# Mutating a nanobody against a Thermotoga Rrf2 regulator

The target is an Rrf2 family transcriptional regulator from Thermotoga: MFTMRSEYALRLMIVMAKEYGNYLSMTEILEKAKQSVPREFAEKILYTLKKAGLVKTRRGKSGGYMLSRPPKEIKVSEIVFLLDRKSKVFFDMPGCPDELDCVIRALWKRVENEIEKILSGVTLEDLVREQEEKMKQ

The starting nanobody: QVQLVESGGGLVQAGGSLRLSCAASGSISGDQLMGWYRQAPGKQRELVAAIDDDGMIVYADSVKGRFTISRDNAKNTVYLQMNSLKPGDTAVYYCNLAFFIGGTIYQYWGQGTQVTVSS

Co-folded model of the target and the binder:
Amino acid sequence: MFTMRSEYALRLMIVMAKEYGNYLSMTEILEKAKQSVPREFAEKILYTLKKAGLVKTRRGKSGGYMLSRPPKEIKVSEIVFLLDRKSKVFFDMPGCPDELDCVIRALWKRVENEIEKILSGVTLEDLVREQEEKMKQ
Amino acid sequence: QVQLVESGGGLVQAGGSLRLSCAASGSISGDQLMGWYRQAPGKQRELVAAIDDDGMIVYADSVKGRFTISRDNAKNTVYLQMNSLKPGDTAVYYCNLAFFIGGTIYQYWGQGTQVTVSS
Repeated sequence: MFTMRSEYALRLMIVMAKEYGNYLSMTEILEKAKQSVPREFAEKILYTLKKAGLVKTRRGKSGGYMLSRPPKEIKVSEIVFLLDRKSKVFFDMPGCPDELDCVIRALWKRVENEIEKILSGVTLEDLVREQEEKMKQ
Repeated sequence: QVQLVESGGGLVQAGGSLRLSCAASGSISGDQLMGWYRQAPGKQRELVAAIDDDGMIVYADSVKGRFTISRDNAKNTVYLQMNSLKPGDTAVYYCNLAFFIGGTIYQYWGQGTQVTVSS
């Protein structure tokens, strides 16, 4: 399950992916995300995304936010693992106290690896395309 | 189903303090965002403060340095410590809880508690 940060971040990034090529103001992004994201929370998320090089900004009246790269080049895993660093808790834990813990830890590590594989196989362009296809139904 | 029970509102003189609490009950799966919104007469509801499960906190600019949000995970309760209250803080304060299930956001709201700051 994704954190609130990654869920909100994906919403914001999909909005920017659909408008790639144009800078969007915070107000425009929140309107297109149907204002389900609190502004102050979005500000912290966008700052984190900017610091990570996933989003770029331009100052001034016509400034705003835009993806740093085309949507087809941005994997969902890049967004999720940036914001959900604690989701790798099983990978980063120190050694095992006993043999049973080692077996169970290895199982959860496999689950975490499969999640990473799935998320690395999906781009923002894929999500935009899937959303547009669902809107036709 | 989630229920939110708020307490701590009331009448206070400017410069005073109040502490709001909001206890969440019910089955909540996964990560959540809890916080406080307020609505003054004739104005839109606005965020005051929010805290997520990982401890990231946001505040409205108008309350930074005066209000502190905190959370007791064992009690599933969020608190808003309001210091240096001003007449402009007068509003109904609502507790909010948000979480995602399968990419769909769900939100729950408390009944609201009145905070009145007299000069």

The site spans the target's N-terminal region (T3, M4, R5, E7, Y8, R11), a loop from Q35 to P38, and a helix bearing E40, F41 and K44. Nanobody numbering is sequential along the chain, and every mutation is in the nanobody.

All structures and effects here come from computer modelling, not experiment. Each mutant is built on the running best and compared with it.

## Q32→W and M56→W

Is there room for two tryptophans? Q32 in CDR1 grazes target M4, while M56 in CDR2 rests against target R5, F41 and K44.

Prediction: The mutant ranks lower and cannot be placed reliably. A rigid ring may fit poorly where flexible methionine sat, though either mutation could be responsible.

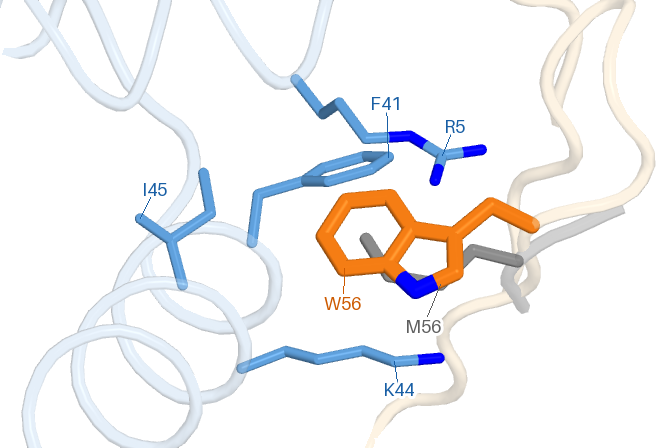
M56→W beside target R5, F41, K44 and I45, with the old side chain gray, the new one orange and the target's residues blue. Dashes in these pictures mark polar contacts in a single prediction; only those that persist from model to model count as bonds in the text.

## S29→T and F100→R

Can arginine replace a ring? F100 in CDR3 nestles among target M4, E7, Y8 and R11; S29 in CDR1 only brushes target M1.

Prediction: The pair is computed to be highly unfavorable, and the binding geometry becomes uncertain. Losing the ring and putting positive charge near target R11 are plausible causes.

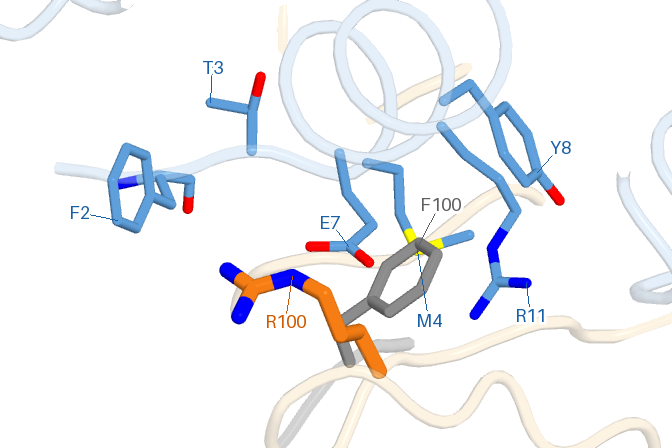
F100→R with target F2, T3, M4, E7, Y8 and R11.

## G30→Y, M56→E and F100→N

What if M56 and F100 both turn polar? Each occupies its own target patch, around F41 and Y8 respectively, while G30 in CDR1 skims target M1.

Prediction: The modelled interaction gets much weaker, with no dependable pose. The loss of nonpolar surface at both patches may explain it.

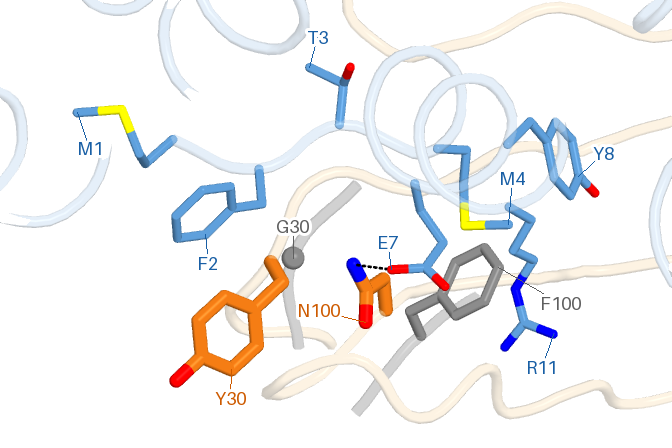
F100→N and G30→Y with target M1 through M4, E7, Y8 and R11.

## S29→F, M56→Q and G103→Q

How do a ring and two glutamines fare? S29 hardly reaches target M1, M56 leans on the target's F41 patch, and G103 in CDR3 hydrogen-bonds through its backbone to target R11.

Prediction: This mutant ranks far lower, its placement unresolved. Glutamine may cover target F41 poorly or constrain the loop at 103.

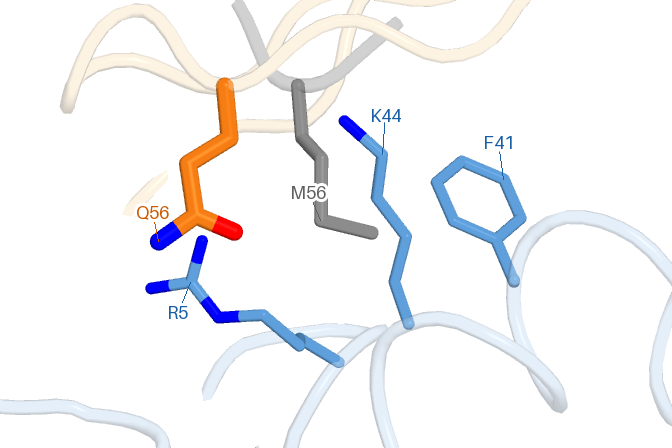
M56→Q with target R5, F41 and K44.

## D52→Y and F100→R

What happens when a charge and a ring trade loops? D52 in CDR2 forms a salt bridge with target R5, and F100 lies against the target's Y8 patch.

Prediction: The combination is predicted to be severely damaging, and no reliable complex emerges. Tyrosine cannot keep the salt bridge, which may compound the loss of F100.

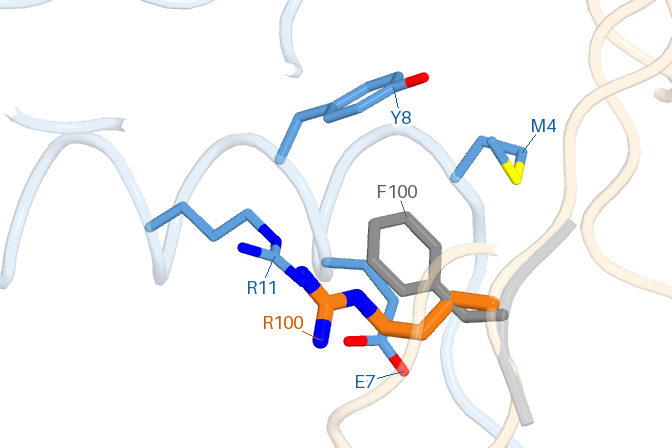
F100→R, overlaid on the earlier design's pose, with target M4, E7, Y8 and R11.

## D31→Y, A98→W and F100→Y

Does the site suit more aromatics? D31 in CDR1 touches target T3 and M4 and hydrogen-bonds to the latter's backbone. A98 in CDR3 grazes target M4 and Y8, which F100 also contacts.

Prediction: The mutant ranks lower, without a trustworthy pose. Crowding around target M4 is one possible reason.

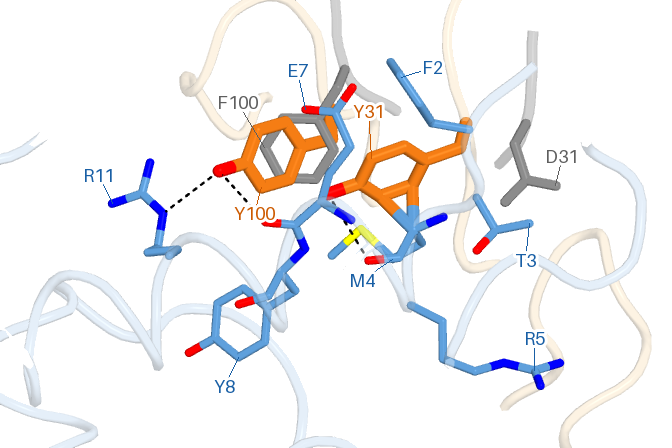
F100→Y and D31→Y with target F2 through R5, E7, Y8 and R11.

## I57→D

What does an acid do at CDR2 position 57? I57 meets target K44 through a backbone hydrogen bond.

Prediction: The modelled interaction gets stronger, making this the running best. The backbone bond stays, and binder D52 now touches target F41. Aspartate probably complements the nearby lysine's positive charge.

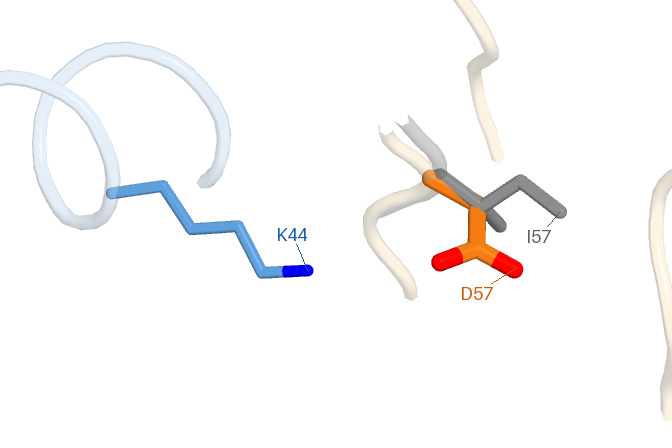
I57→D beside target K44.

## F100→Y

How much does one hydroxyl matter? F100 contacts target M4, E7, Y8 and R11.

Prediction: On its own, tyrosine is computed to be unfavorable. It hydrogen-bonds to target Q35 but leaves R11, and binder D31 loses its hold on target M4. The hydroxyl seems to reseat the interface at a cost that the new contacts do not repay.

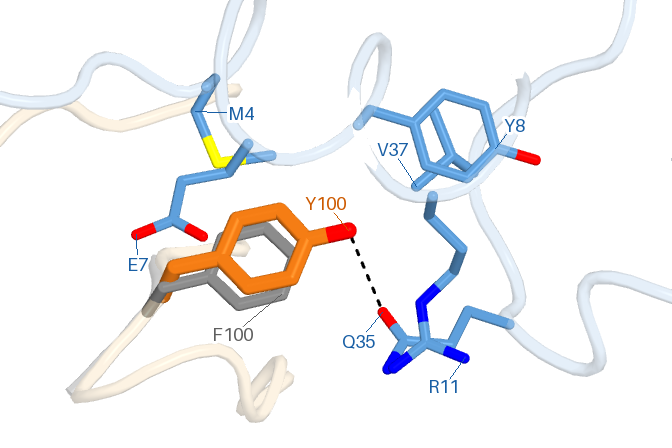
F100→Y with target M4, E7, Y8, R11, Q35 and V37.

## D31→E and F99→L

Do conservative swaps make a difference? D31 hydrogen-bonds to the backbone of target M4, a residue that F99 in CDR3 just brushes.

Prediction: The modelled interaction gets weaker. E31 still touches target T3 and M4 but loses the hydrogen bond, perhaps because it is too long. L99 makes no lasting contact, and binder F100 slips off target R11.

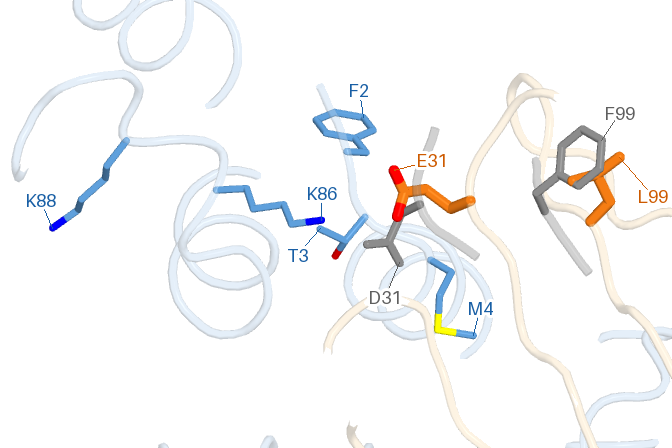
D31→E and F99→L with target F2, T3, M4, K86 and K88.

## D31→S and A98→L

What about shrinking one residue and enlarging another? D31 bonds to target M4's backbone, and A98 scarcely reaches target M4 and Y8.

Prediction: The pair is predicted to be tolerated, leaving the running best unchanged. Serine keeps the hydrogen bond, and L98 reaches target M4, S36 and V37. Binder F100 and I105 lose contact with target R11 and Y8 respectively, possibly cancelling the gain.

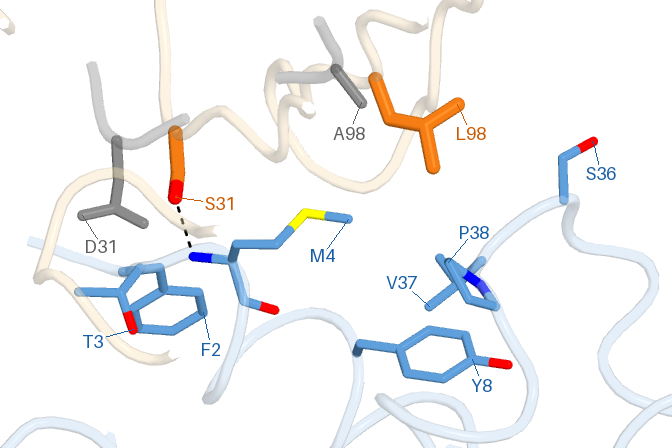
D31→S and A98→L with target F2, T3, M4, Y8, S36, V37 and P38.

## D31→S, D54→E and I105→E

How do serine and two glutamates fit? D31 holds target M4's backbone, D54 in CDR2 now only grazes target R5, and I105 in CDR3 rests on target Y8.

Prediction: The trio is predicted to be advantageous and becomes the running best. S31 keeps the backbone bond, E54 forms a salt bridge with target R5, and E105 hydrogen-bonds to target Y8 and S36. These added polar links probably help, though their shares cannot be separated.

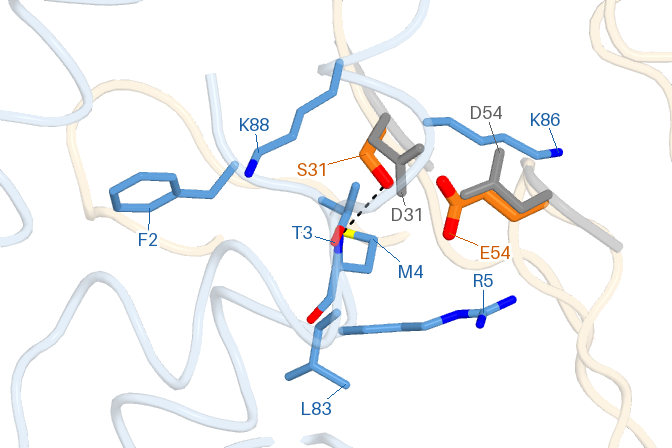
D31→S and D54→E with target F2 through R5, L83, K86 and K88.

## D52→V, F100→H and T104→Q

Can histidine stand in for phenylalanine alongside two other swaps? F100 occupies the target's Y8 patch, D52 engages target R5 and F41, and T104 in CDR3 skims target R11.

Prediction: The mutant ranks far lower, and its pose is uncertain. A more polar ring and a missing salt bridge could both contribute.

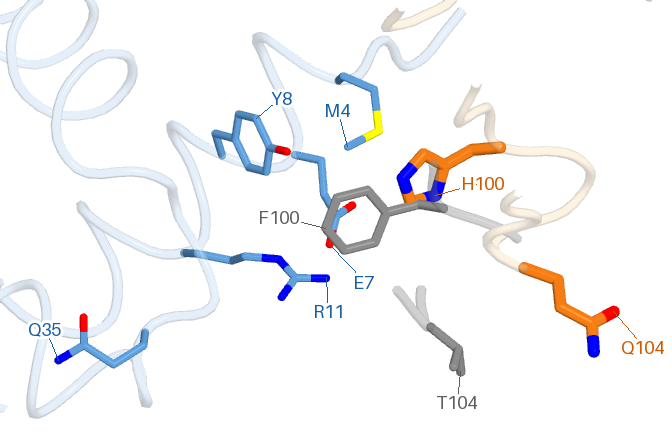
F100→H and T104→Q with target M4, E7, Y8, R11 and Q35.

## Q107→E

Does charge matter at the end of CDR3? Q107 touches and hydrogen-bonds to target S36.

Prediction: The modelled interaction is essentially unchanged, so Q107 stays. E107 keeps the contact without the hydrogen bond, while binder E105 gains one to target S36's backbone, perhaps compensating.

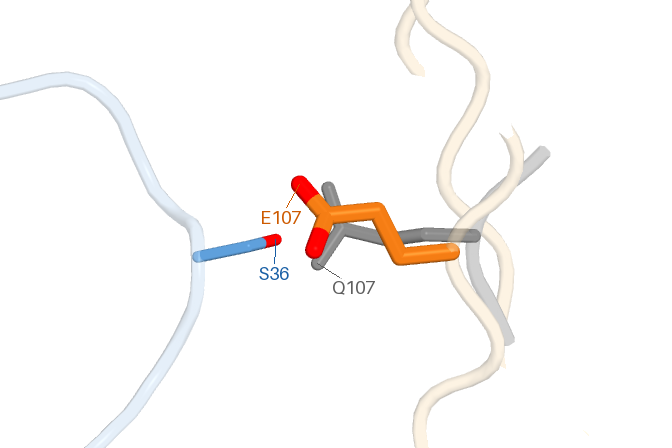
Q107→E beside target S36.

## G103→S, E105→L and Q107→E

How does CDR3 respond to this trio? G103's backbone bonds to target R11, E105 to target Y8 and S36, and Q107 to target S36.

Prediction: The changes are computed to be strongly unfavorable. S103 retains the backbone bond, but L105 and E107 only graze the target. Since Q107→E alone is tolerated, losing E105's hydrogen bonds is a likely cause, though serine may contribute.

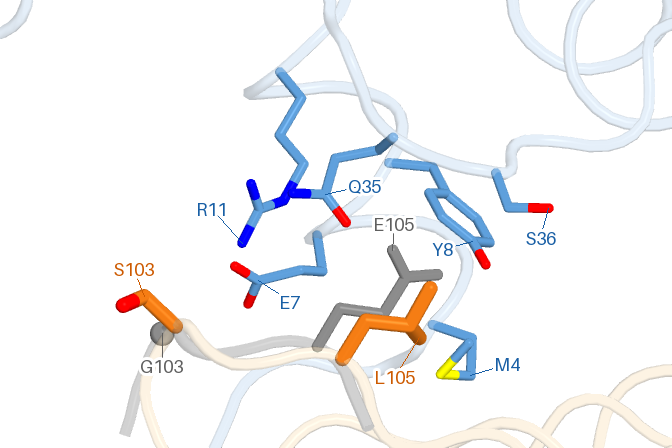
E105→L and G103→S with target M4, E7, Y8, R11, Q35 and S36.

## S31→G, D52→I and V58→A

Can nonpolar residues do these jobs? S31 bonds to target M4's backbone, D52 pairs with target R5, and V58 in CDR2 lies against target E40, F41 and K44.

Prediction: The modelled interaction gets much weaker, and the nanobody shifts. G31 bonds to target M4 backbone to backbone, I52 meets target M4, Y8 and F41, and A58 loses target K44. Binder D53 takes over target R5 from D52 and E54, apparently a poor substitute.

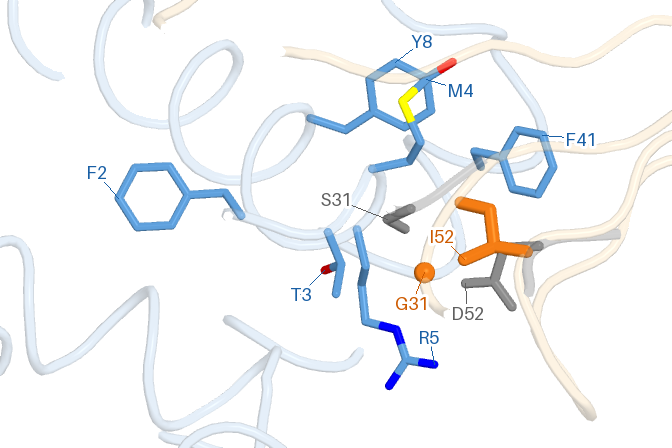
D52→I and S31→G with target F2 through R5, Y8 and F41.

## D53→T and A98→L

What does leucine at 98 do with a different partner? D53 in CDR2 has no consistent target contact, and A98 brushes target M4 and Y8.

Prediction: This mutant ranks higher and becomes the running best. L98 meets target S36, where binder E105 adds a backbone hydrogen bond. T53 stays clear of the target, and binder E54 trades target R5 for T3. A snugger fit at target S36 may help, but neither mutation is tested alone.

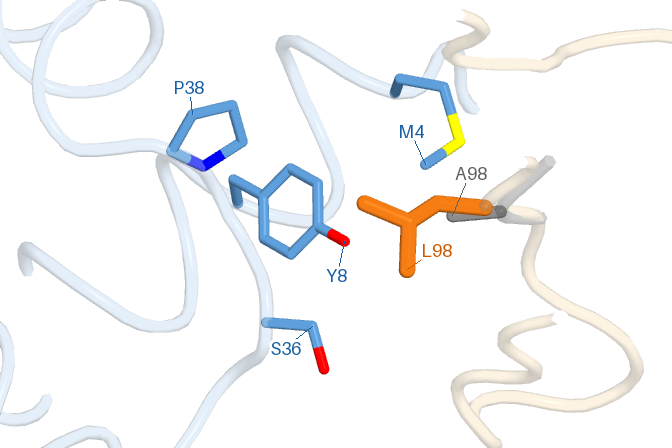
A98→L with target M4, Y8, S36 and P38.

## The final design

The overall best carries D31→S, D53→T, D54→E, I57→D, A98→L and I105→E: QVQLVESGGGLVQAGGSLRLSCAASGSISGSQLMGWYRQAPGKQRELVAAIDTEGMDVYADSVKGRFTISRDNAKNTVYLQMNSLKPGDTAVYYCNLLFFIGGTEYQYWGQGTQVTVSS

It ranks far above the start, with a confidently modelled interface in which binder D57 forms a salt bridge with target K44.

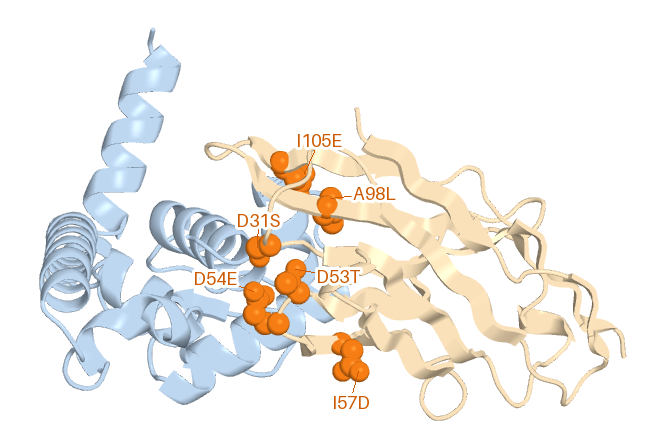
The final complex, target pale blue and binder pale orange, with side chains that differ from the start as orange spheres.

## What this target wants

The predictions favor nonpolar contacts edged with acids. On the binder, they favor phenylalanine at 100 against target M4, E7, Y8 and R11, with L33, M56 and V58 around target F41. Aspartates at 52 and 57 complement target R5 and K44, and glutamate at 105 hydrogen-bonds to target Y8 and S36. Position 31 suits a short polar side chain that reaches target M4's backbone, while leucine fits at 98.

They disfavor even tyrosine at 100. Replacing D52, M56 or G103, or putting leucine at 105, also accompanies lower rankings, though only in mutants with other changes.